# Reading a Three-Helix Binder's Contacts with a CENP-V/GFA Protein

The target is a CENP-V/GFA domain-containing protein from Acinetobacter.

Target sequence: MFGQCLCGSVQFETNIHPEQITVCHCSMCRKWGGGPSLTLEVTDHLKVTGEKSIGKYASSEWAARYFCKECGTNLYYKLNEREYYSLNAQLFELPEQAKIHLEIYVDHKPAYYPFLSSAKQMTEQDVIELFSSEN

Starting binder sequence: GEVKKLKKEAKKEIKKLKKMLKKEKKKGNNSDEVQELLSIAIILEFRLDQMPDNISVKKVQRIQKILESVEKMIEKLAA

Predicted structure:
Amino acid sequence: MFGQCLCGSVQFETNIHPEQITVCHCSMCRKWGGGPSLTLEVTDHLKVTGEKSIGKYASSEWAARYFCKECGTNLYYKLNEREYYSLNAQLFELPEQAKIHLEIYVDHKPAYYPFLSSAKQMTEQDVIELFSSEN
Amino acid sequence: GEVKKLKKEAKKEIKKLKKMLKKEKKKGNNSDEVQELLSIAIILEFRLDQMPDNISVKKVQRIQKILESVEKMIEKLAA
């Protein structure tokens, strides 16, 4: 599947699962993108063209957020030493079968924007507790 | 099969990572870094649950390597 930033200076070719869009409502994602993040995760090779136009914000010692220096489009979050990319899903022309399958930090979502999906929804407590619970 | 066993091992690692991160949050560490690592762990767990048992071993192994890196990152936070 092919994707690009607003201006086309940065281009992507990768195998994505358009039925597996993750939404994150946390404050970091909302501040960075101006709304909840809609992402597609890539855990294998990501082919990138136009790397010289990519800006970087080192958000931690192990990860960074990347953007197009020409047009400002937010591109992806990446682990520095592993091929784990959380791509902006909107970089791609998604097919009709595209679906949100997971929402995280739904308890961090401000009330003023309703968000309707059929996805599995997880609060922060669900993320921490459900998989370490007695069940 | 081999894929099903590897998925089980990866999910055990994720369970360990969540415990480690929960401990960090109880110590008052509510940093963006803790939240990012929790997000990675949960997204990868959900992805493993959606994978059929006939996928390639390499795909599960890539996830295992990412989880190993996340464990090291958590250890740095705990230090």

Structures and binding effects alike are computed here, not measured, and either could be wrong.

## The surface around W62, Y77 and Y84

The starting design is the first reference. M73, on the binder's third helix, lies against the target's W62, in a loop, and L79, on a strand. What does a long, charged side chain do here, as in M73R?

Predicted affinity is lower, so the reference stays as it is. R73 still touches W62 and forms a salt bridge with the target's E61, but contact with L79 is gone, and the binder's L77 also loses its hold on W62. A likely reading is that the new charge pair doesn't repay the lost nonpolar contact.

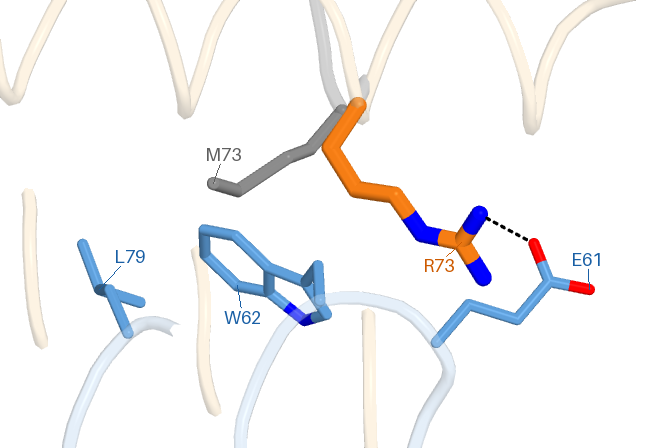
Close-up of M73R with the target's E61, W62 and L79 in blue, the old side chain in gray and the new one in orange. In every panel, a dashed line is a polar contact in that particular model; only those that persist from model to model count as bonds in the text.

On the second helix, E36 rests on the target's M28 and Y77, hydrogen-bonds to Y77 and forms a salt bridge with R65. How does the design fare when this acid becomes a neutral amide, E36N?

Computed binding goes down, and the change is dropped. N36 still touches M28 and Y77, but both the salt bridge and the hydrogen bond disappear. Asparagine carries no charge to pair with R65, which probably accounts for at least part of the loss.

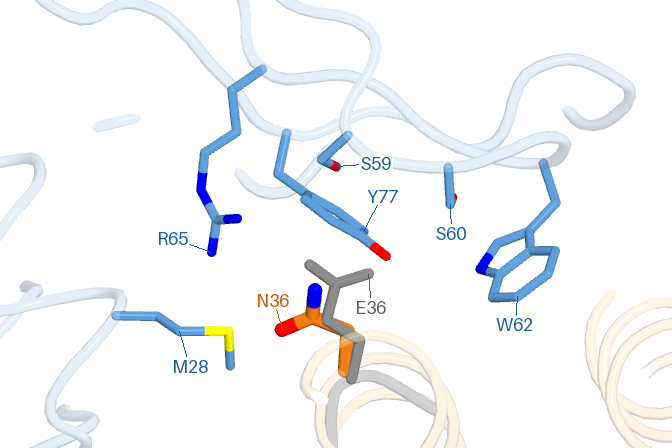
Close-up of E36N with the target's M28, S59, S60, W62, R65 and Y77.

I66, on the third helix, sits against the target's T43 and Y84. Suppose it is swapped for a small, polar residue, I66S. What follows?

The change is predicted to diminish binding severely, and the reference is unchanged. The model no longer places the binder dependably on the target, so there are no new contacts worth reading. Serine is smaller and more polar than isoleucine, and the inference is that this position needs nonpolar bulk.

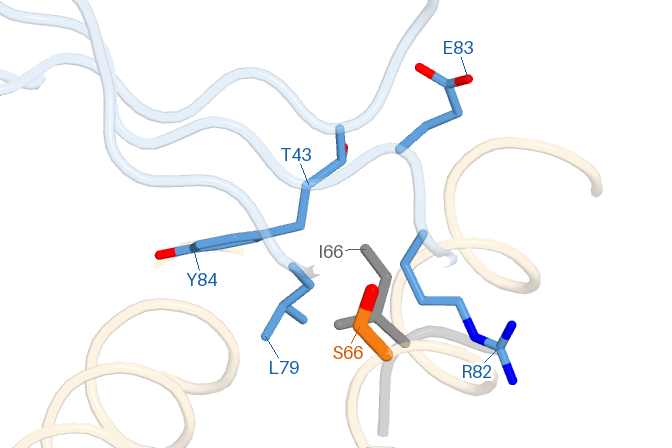
Close-up of I66S with the target's T43, L79, R82, E83 and Y84.

## From V127 out to Q20 and F131

L38, on the second helix, touches the target's V127, at the end of a helix near the C-terminus. Does it matter if the same nonpolar bulk is branched differently, as in L38I?

Predicted affinity stays about the same. I38 meets V127 just as L38 does, which fits a swap between two nonpolar side chains of equal size. A change that only breaks even is not adopted, so L38 remains.

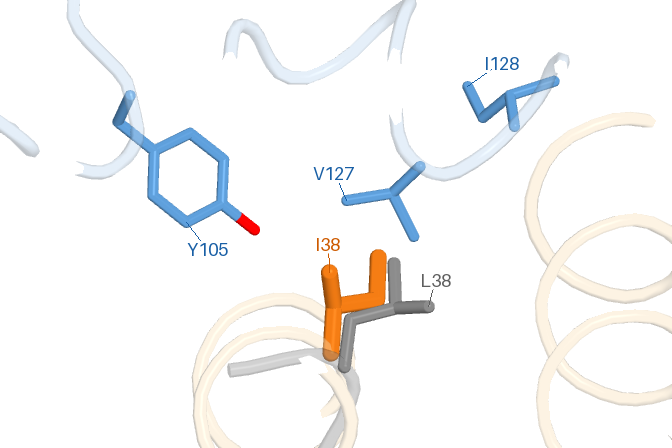
Close-up of L38I with the target's Y105, V127 and I128.

Q50, near the end of the second helix, makes only slight contact with the target's Q20, a loop residue. What if its polar side chain gives way to a nonpolar one, Q50L?

Computed binding goes up, and Q50L becomes part of the reference. L50 now rests properly against Q20. Nearby, the binder's F46 gains contact with the target's M122, while R47 trades a hydrogen bond to T43 for one to Q20. Leucine probably gains more from being covered at this edge than glutamine does.

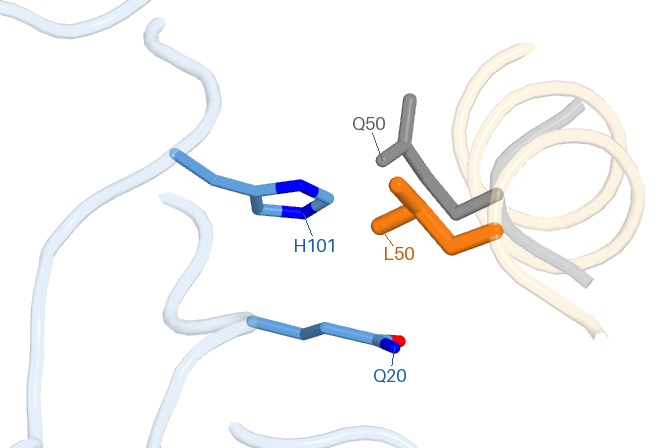
Close-up of Q50L with the target's Q20 and H101.

Two lysines change next. K18, on the first helix, lies against F131 in the target's C-terminal tail; K72, on the third helix, has no lasting contact with the target. What is the joint effect of K18M + K72R?

The pair is predicted to boost binding, and both changes are carried forward. M18 keeps F131 and adds V127, as might be expected of a nonpolar side chain beside nonpolar neighbors. R72 comes near the target's R82, a like charge and not an obvious benefit. Elsewhere, K15 gains a salt bridge with E134 and S39 a hydrogen bond to Y105. Because the two changes arrive together, neither can be given the credit.

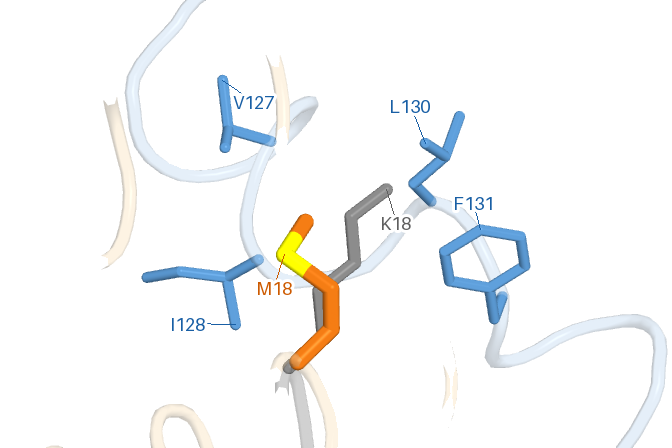
Close-up of K18M with the target's V127, I128, L130 and F131.

## The loop at E81 and the strands beside it

Position 73 still holds its original methionine, against the target's W62 and L79. How does an aromatic side chain with a polar end do there, in M73Y?

Predicted affinity is higher, and Y73 joins the reference. It keeps both W62 and L79, then adds contact with, and a hydrogen bond to, the loop residue E81. Unlike the earlier arginine, tyrosine gains a polar partner without giving up L79, which may be why the two changes part ways. The binder's K25 also picks up contact with E124.

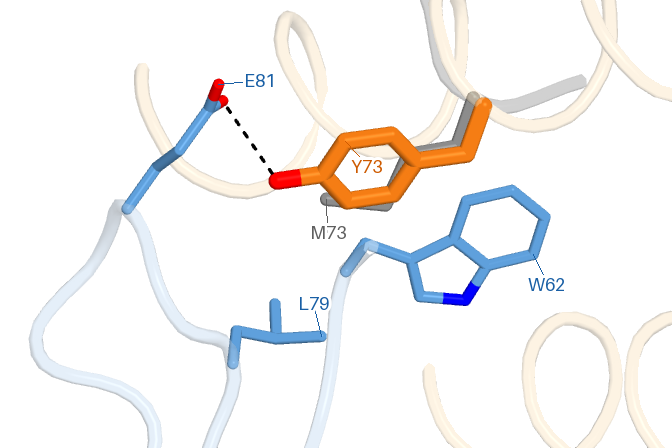
Close-up of M73Y with the target's W62, L79 and E81.

I40, on the second helix, faces the target's Y77, L79 and Y84. K65, on the third, lies against R82, and its backbone hydrogen-bonds to that residue. What happens when both side chains become phenylalanine, I40F + K65F?

Computed binding falls a long way, and neither change is kept. Yet F40 touches the same three residues, and F65 keeps both its contact and its backbone bond. The differences lie elsewhere: Q35 and E36 lose M28, K25 loses E124, E36 gains a hydrogen bond to W62, and L50 reaches H101. These shifts don't clearly explain so large a drop, and the pair doesn't show which phenylalanine is responsible.

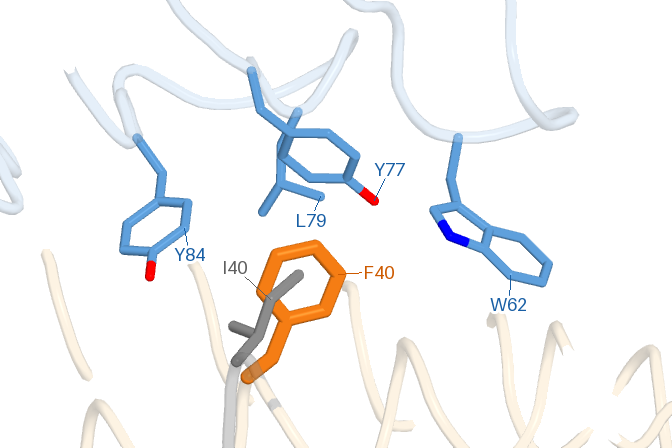
Close-up of I40F with the target's W62, Y77, L79 and Y84.

## Around E124, K120 and R82

K25, on the first helix, forms a salt bridge with the target's helical E124 and also touches I128. Can an uncharged aromatic residue stand in for it, as in K25Y?

Predicted affinity hardly moves, and lysine stays. Y25 touches the same two residues and replaces the salt bridge with a hydrogen bond to E124, so one polar link probably makes up for the other. Some contacts vanish farther off: K15 with E134, S39 with Y105, and I42 with V127.

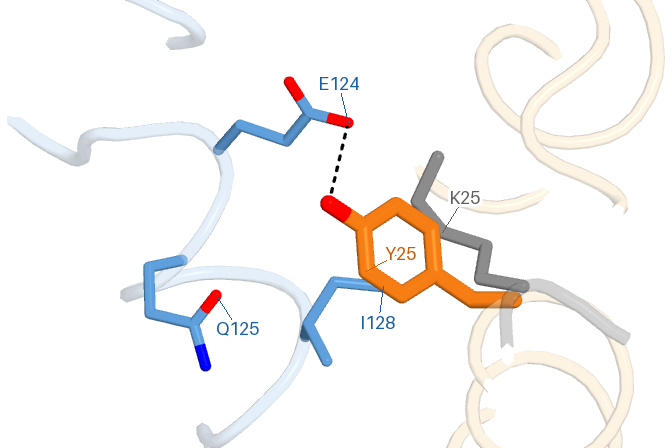
Close-up of K25Y with the target's E124, Q125 and I128.

F46, on the second helix, lies across the target's L102, K120 and M122. What if it becomes a small polar residue while position 73 returns to methionine, F46N + Y73M?

The combination is predicted to diminish binding, and the reference stands. N46 keeps only L102, and M73 gives up E81; L50 gains H101. Y73M simply undoes an earlier gain, so some loss is expected from it alone. Whether F46N adds to that loss remains open, though the missing contacts make it plausible.

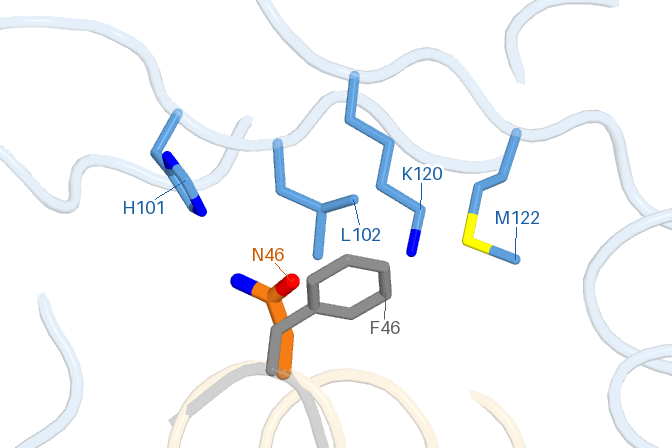
Close-up of F46N with the target's H101, L102, K120 and M122.

Now take K65 by itself. Its side chain lies against the target's R82 while its backbone hydrogen-bonds to the same residue. Does the lysine's charge matter, judging by K65L?

Computed binding holds level, and the lysine is retained. L65 still touches R82, and the hydrogen bond survives. That bond comes from the binder's backbone, so it doesn't depend on a lysine side chain, a likely reason for the even result.

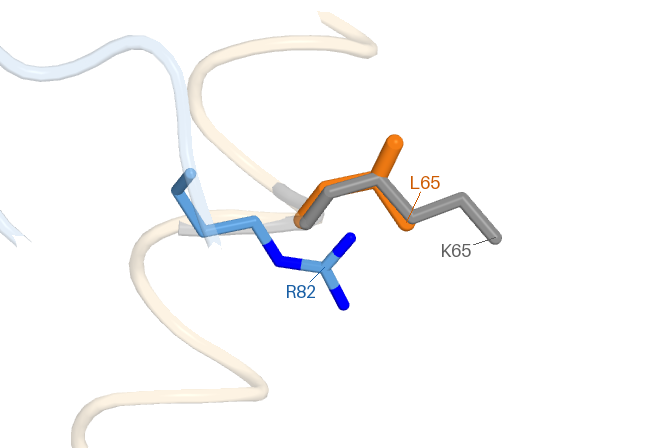
Close-up of K65L with the target's R82.

## W62 and the M122–V127 patch

L77, toward the end of the third helix, rests on the target's W62. What becomes of the design with a proline there, L77P?

Predicted affinity is far lower, and the change is rejected. P77 makes no lasting contact with the target. Losses spread to K15 with E134, S39 with Y105, and the hydrogen bond from Y73 to E81, while R47 gains contact with E41. Proline tends to disrupt helices, so the damage may reach beyond the lost side chain.

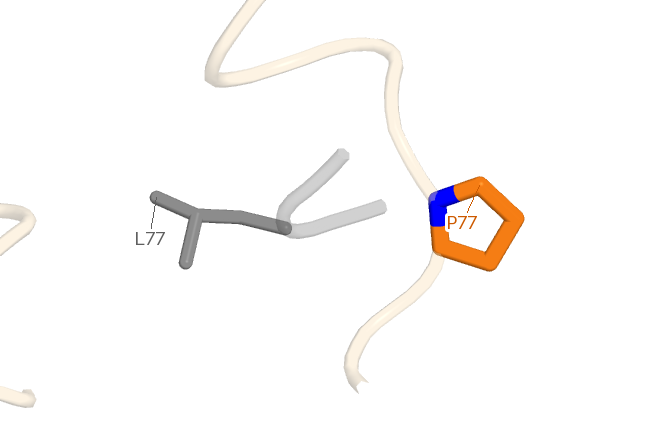
Close-up of L77P, with the old binder laid onto the new pose; no target residue is close enough to be drawn.

I42, on the second helix, sits against the target's M122 and V127. Is a slightly smaller side chain enough, as in I42V?

It appears to be: computed binding is about the same, though the reference keeps its isoleucine. V42 meets both M122 and V127. Valine is still branched and nonpolar, which probably suits this patch nearly as well.

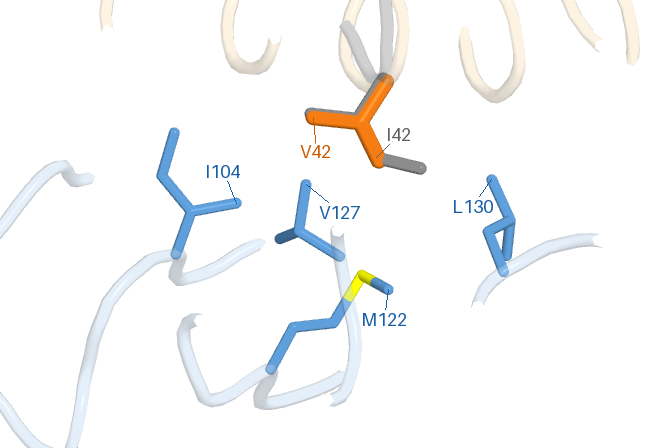
Close-up of I42V with the target's I104, M122, V127 and L130.

What if the side chain at that position is taken away altogether, I42G?

This is predicted to diminish binding, and I42 stays. G42 loses M122 and has only a trace of contact with V127. F46 shifts from M122 to H101, and I43 gains I104. K15 and S39 also lose their bonds to E134 and Y105, but the same losses accompany K25Y, which breaks even. The missing nonpolar bulk at 42 is the likelier cause.

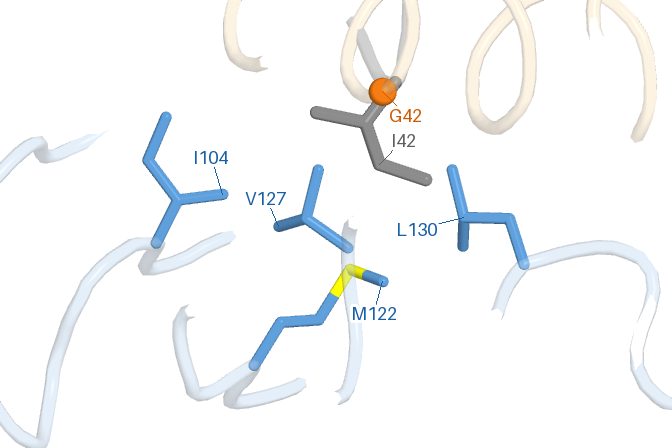
Close-up of I42G with the target's I104, M122, V127 and L130.

E33, at the start of the second helix, touches the target's W62. What does a shorter acid do here, E33D?

Predicted affinity is essentially unchanged, so glutamate remains. D33 still touches W62 and carries the same charge, and the small difference in length seems to matter little.

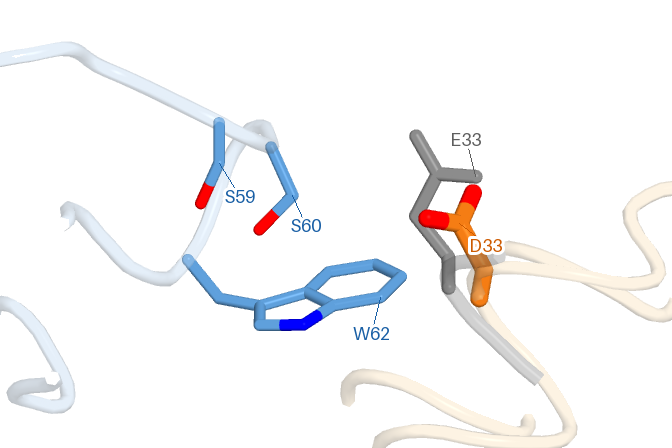
Close-up of E33D with the target's S59, S60 and W62.

## The C-terminal tail and the Y77–L79–Y84 patch

K22, on the first helix, lies against the target's I128, forms a salt bridge with E129 and hydrogen-bonds to S132. How does a different positive side chain, K22R, compare?

Computed binding neither rises nor falls noticeably, and K22 is kept. R22 still touches I128 but exchanges its links to E129 and S132 for a hydrogen bond to the backbone of I128. I14 loses F131 and K25 loses its contact with E124, while R47 gains E41. The old and new polar links may roughly balance.

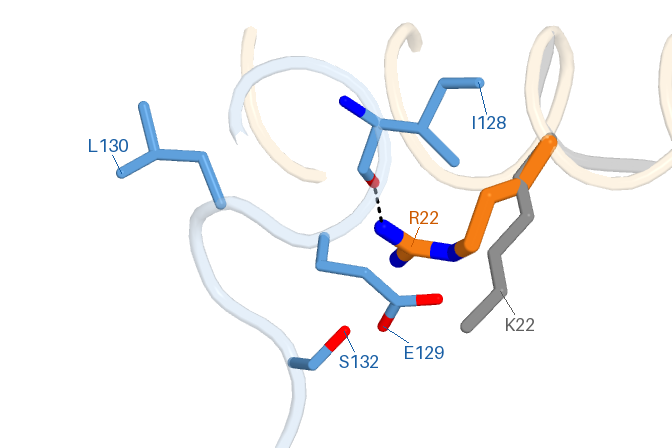
Close-up of K22R with the target's I128, E129, L130 and S132.

I40 returns alone, still facing the target's Y77, L79 and Y84. What does a small polar replacement do, I40S?

Predicted affinity drops sharply, and isoleucine stays. As with I66S, the binder is no longer placed reliably, so its contacts can't be interpreted. Serine offers little nonpolar surface to the two tyrosines and the leucine, which probably weakens the whole arrangement.

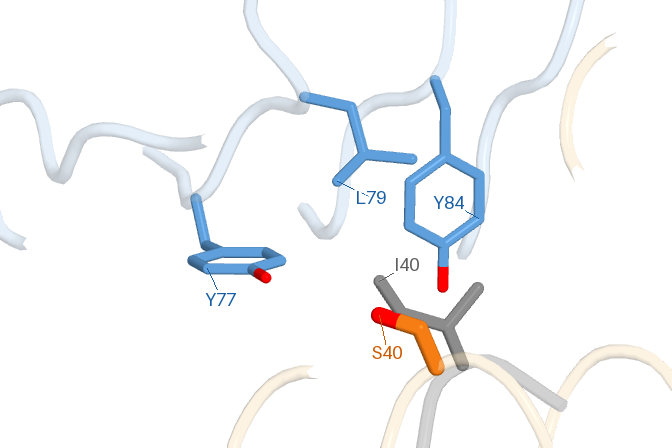
Close-up of I40S with the target's Y77, L79 and Y84.

K15, on the first helix, touches F131 and forms a salt bridge with E134 in the target's tail. What if it turns aromatic while position 33 takes the shorter acid, K15Y + E33D?

Computed binding stays about level, and neither change is adopted. Y15 keeps F131 but loses the salt bridge; D33 still touches W62. Since E33D alone also breaks even, K15Y seems to cost little, which suggests that the bond to E134 is not essential.

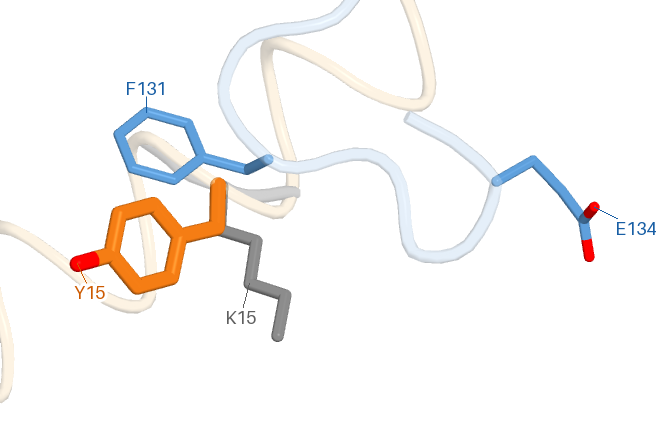
Close-up of K15Y with the target's F131 and E134.

Position 42 has been tried with smaller residues. What does a large aromatic one bring, in I42Y?

Binding is predicted to be far weaker, and I42 remains. On paper Y42 gains a great deal: it keeps M122 and V127, adds L102, I104 and L130, and hydrogen-bonds to K120. Meanwhile F46 swaps M122 for H101, K25 loses its contact with E124, and S39 loses its bond to Y105. The contact count points the wrong way; tyrosine may simply be too large for this place.

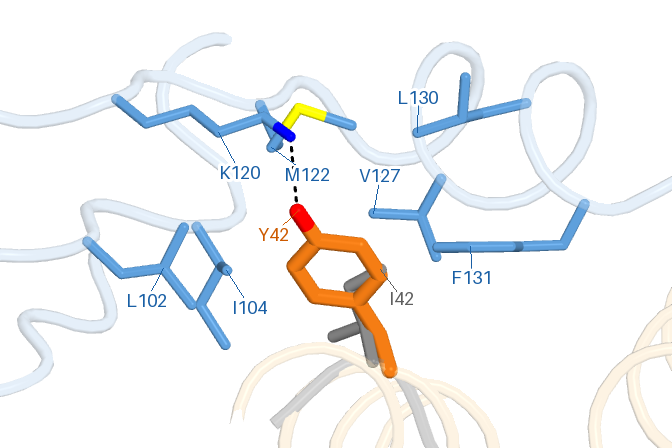
Close-up of I42Y with the target's L102, I104, K120, M122, V127, L130 and F131.

## The assembled interface

The best design overall is the reference that carries Q50L, K18M + K72R and M73Y. Its predicted affinity is far higher than that of the starting design.

Final binder sequence: GEVKKLKKEAKKEIKKLMKMLKKEKKKGNNSDEVQELLSIAIILEFRLDLMPDNISVKKVQRIQKILESVERYIEKLAA

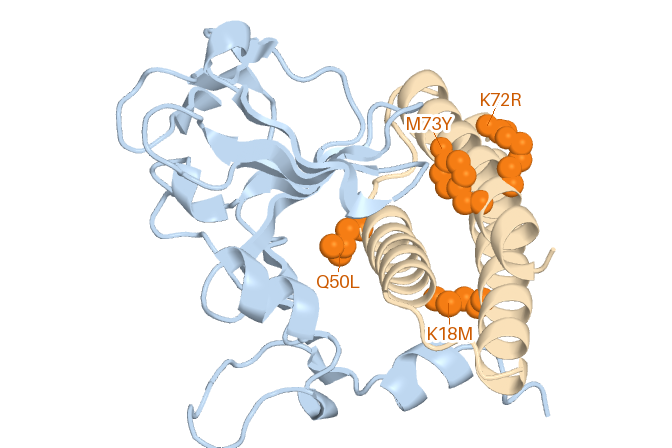
The whole final complex, with the target in pale blue, the binder in pale orange and the side chains that differ from the start as orange spheres.

## What this target wants from a binder

The predictions favor a nonpolar core on the binder's second and third helices. Positions 40 and 66 meet the target's Y77, L79, Y84 and T43, and isoleucine serves both; serine at either is predicted to be very costly. Phenylalanine at 40 is doubtful, since it was tried only alongside K65F. Position 42, against M122 and V127, favors isoleucine or valine; glycine is too little and tyrosine apparently too much. Position 38 accepts leucine or isoleucine.

Beside W62, position 73 favors tyrosine, which also reaches E81, over methionine, and methionine over arginine. Leucine suits position 77, where proline should be avoided. Position 36 wants an acid, glutamate, for R65 and Y77.

At the edges, leucine is favored over glutamine at 50. Methionine at 18 looks sensible against V127 and F131, but its benefit can't be separated from that of arginine at 72. Phenylalanine at 46 is probably worth keeping, though its replacement was never isolated.

Positions 15, 22, 25, 33 and 65 tolerate the modest swaps tried, even where a salt bridge is lost. The broader lesson is to protect the nonpolar core first, to add polar links where they cost no nonpolar contact, and not to assume that a longer list of contacts means higher predicted affinity.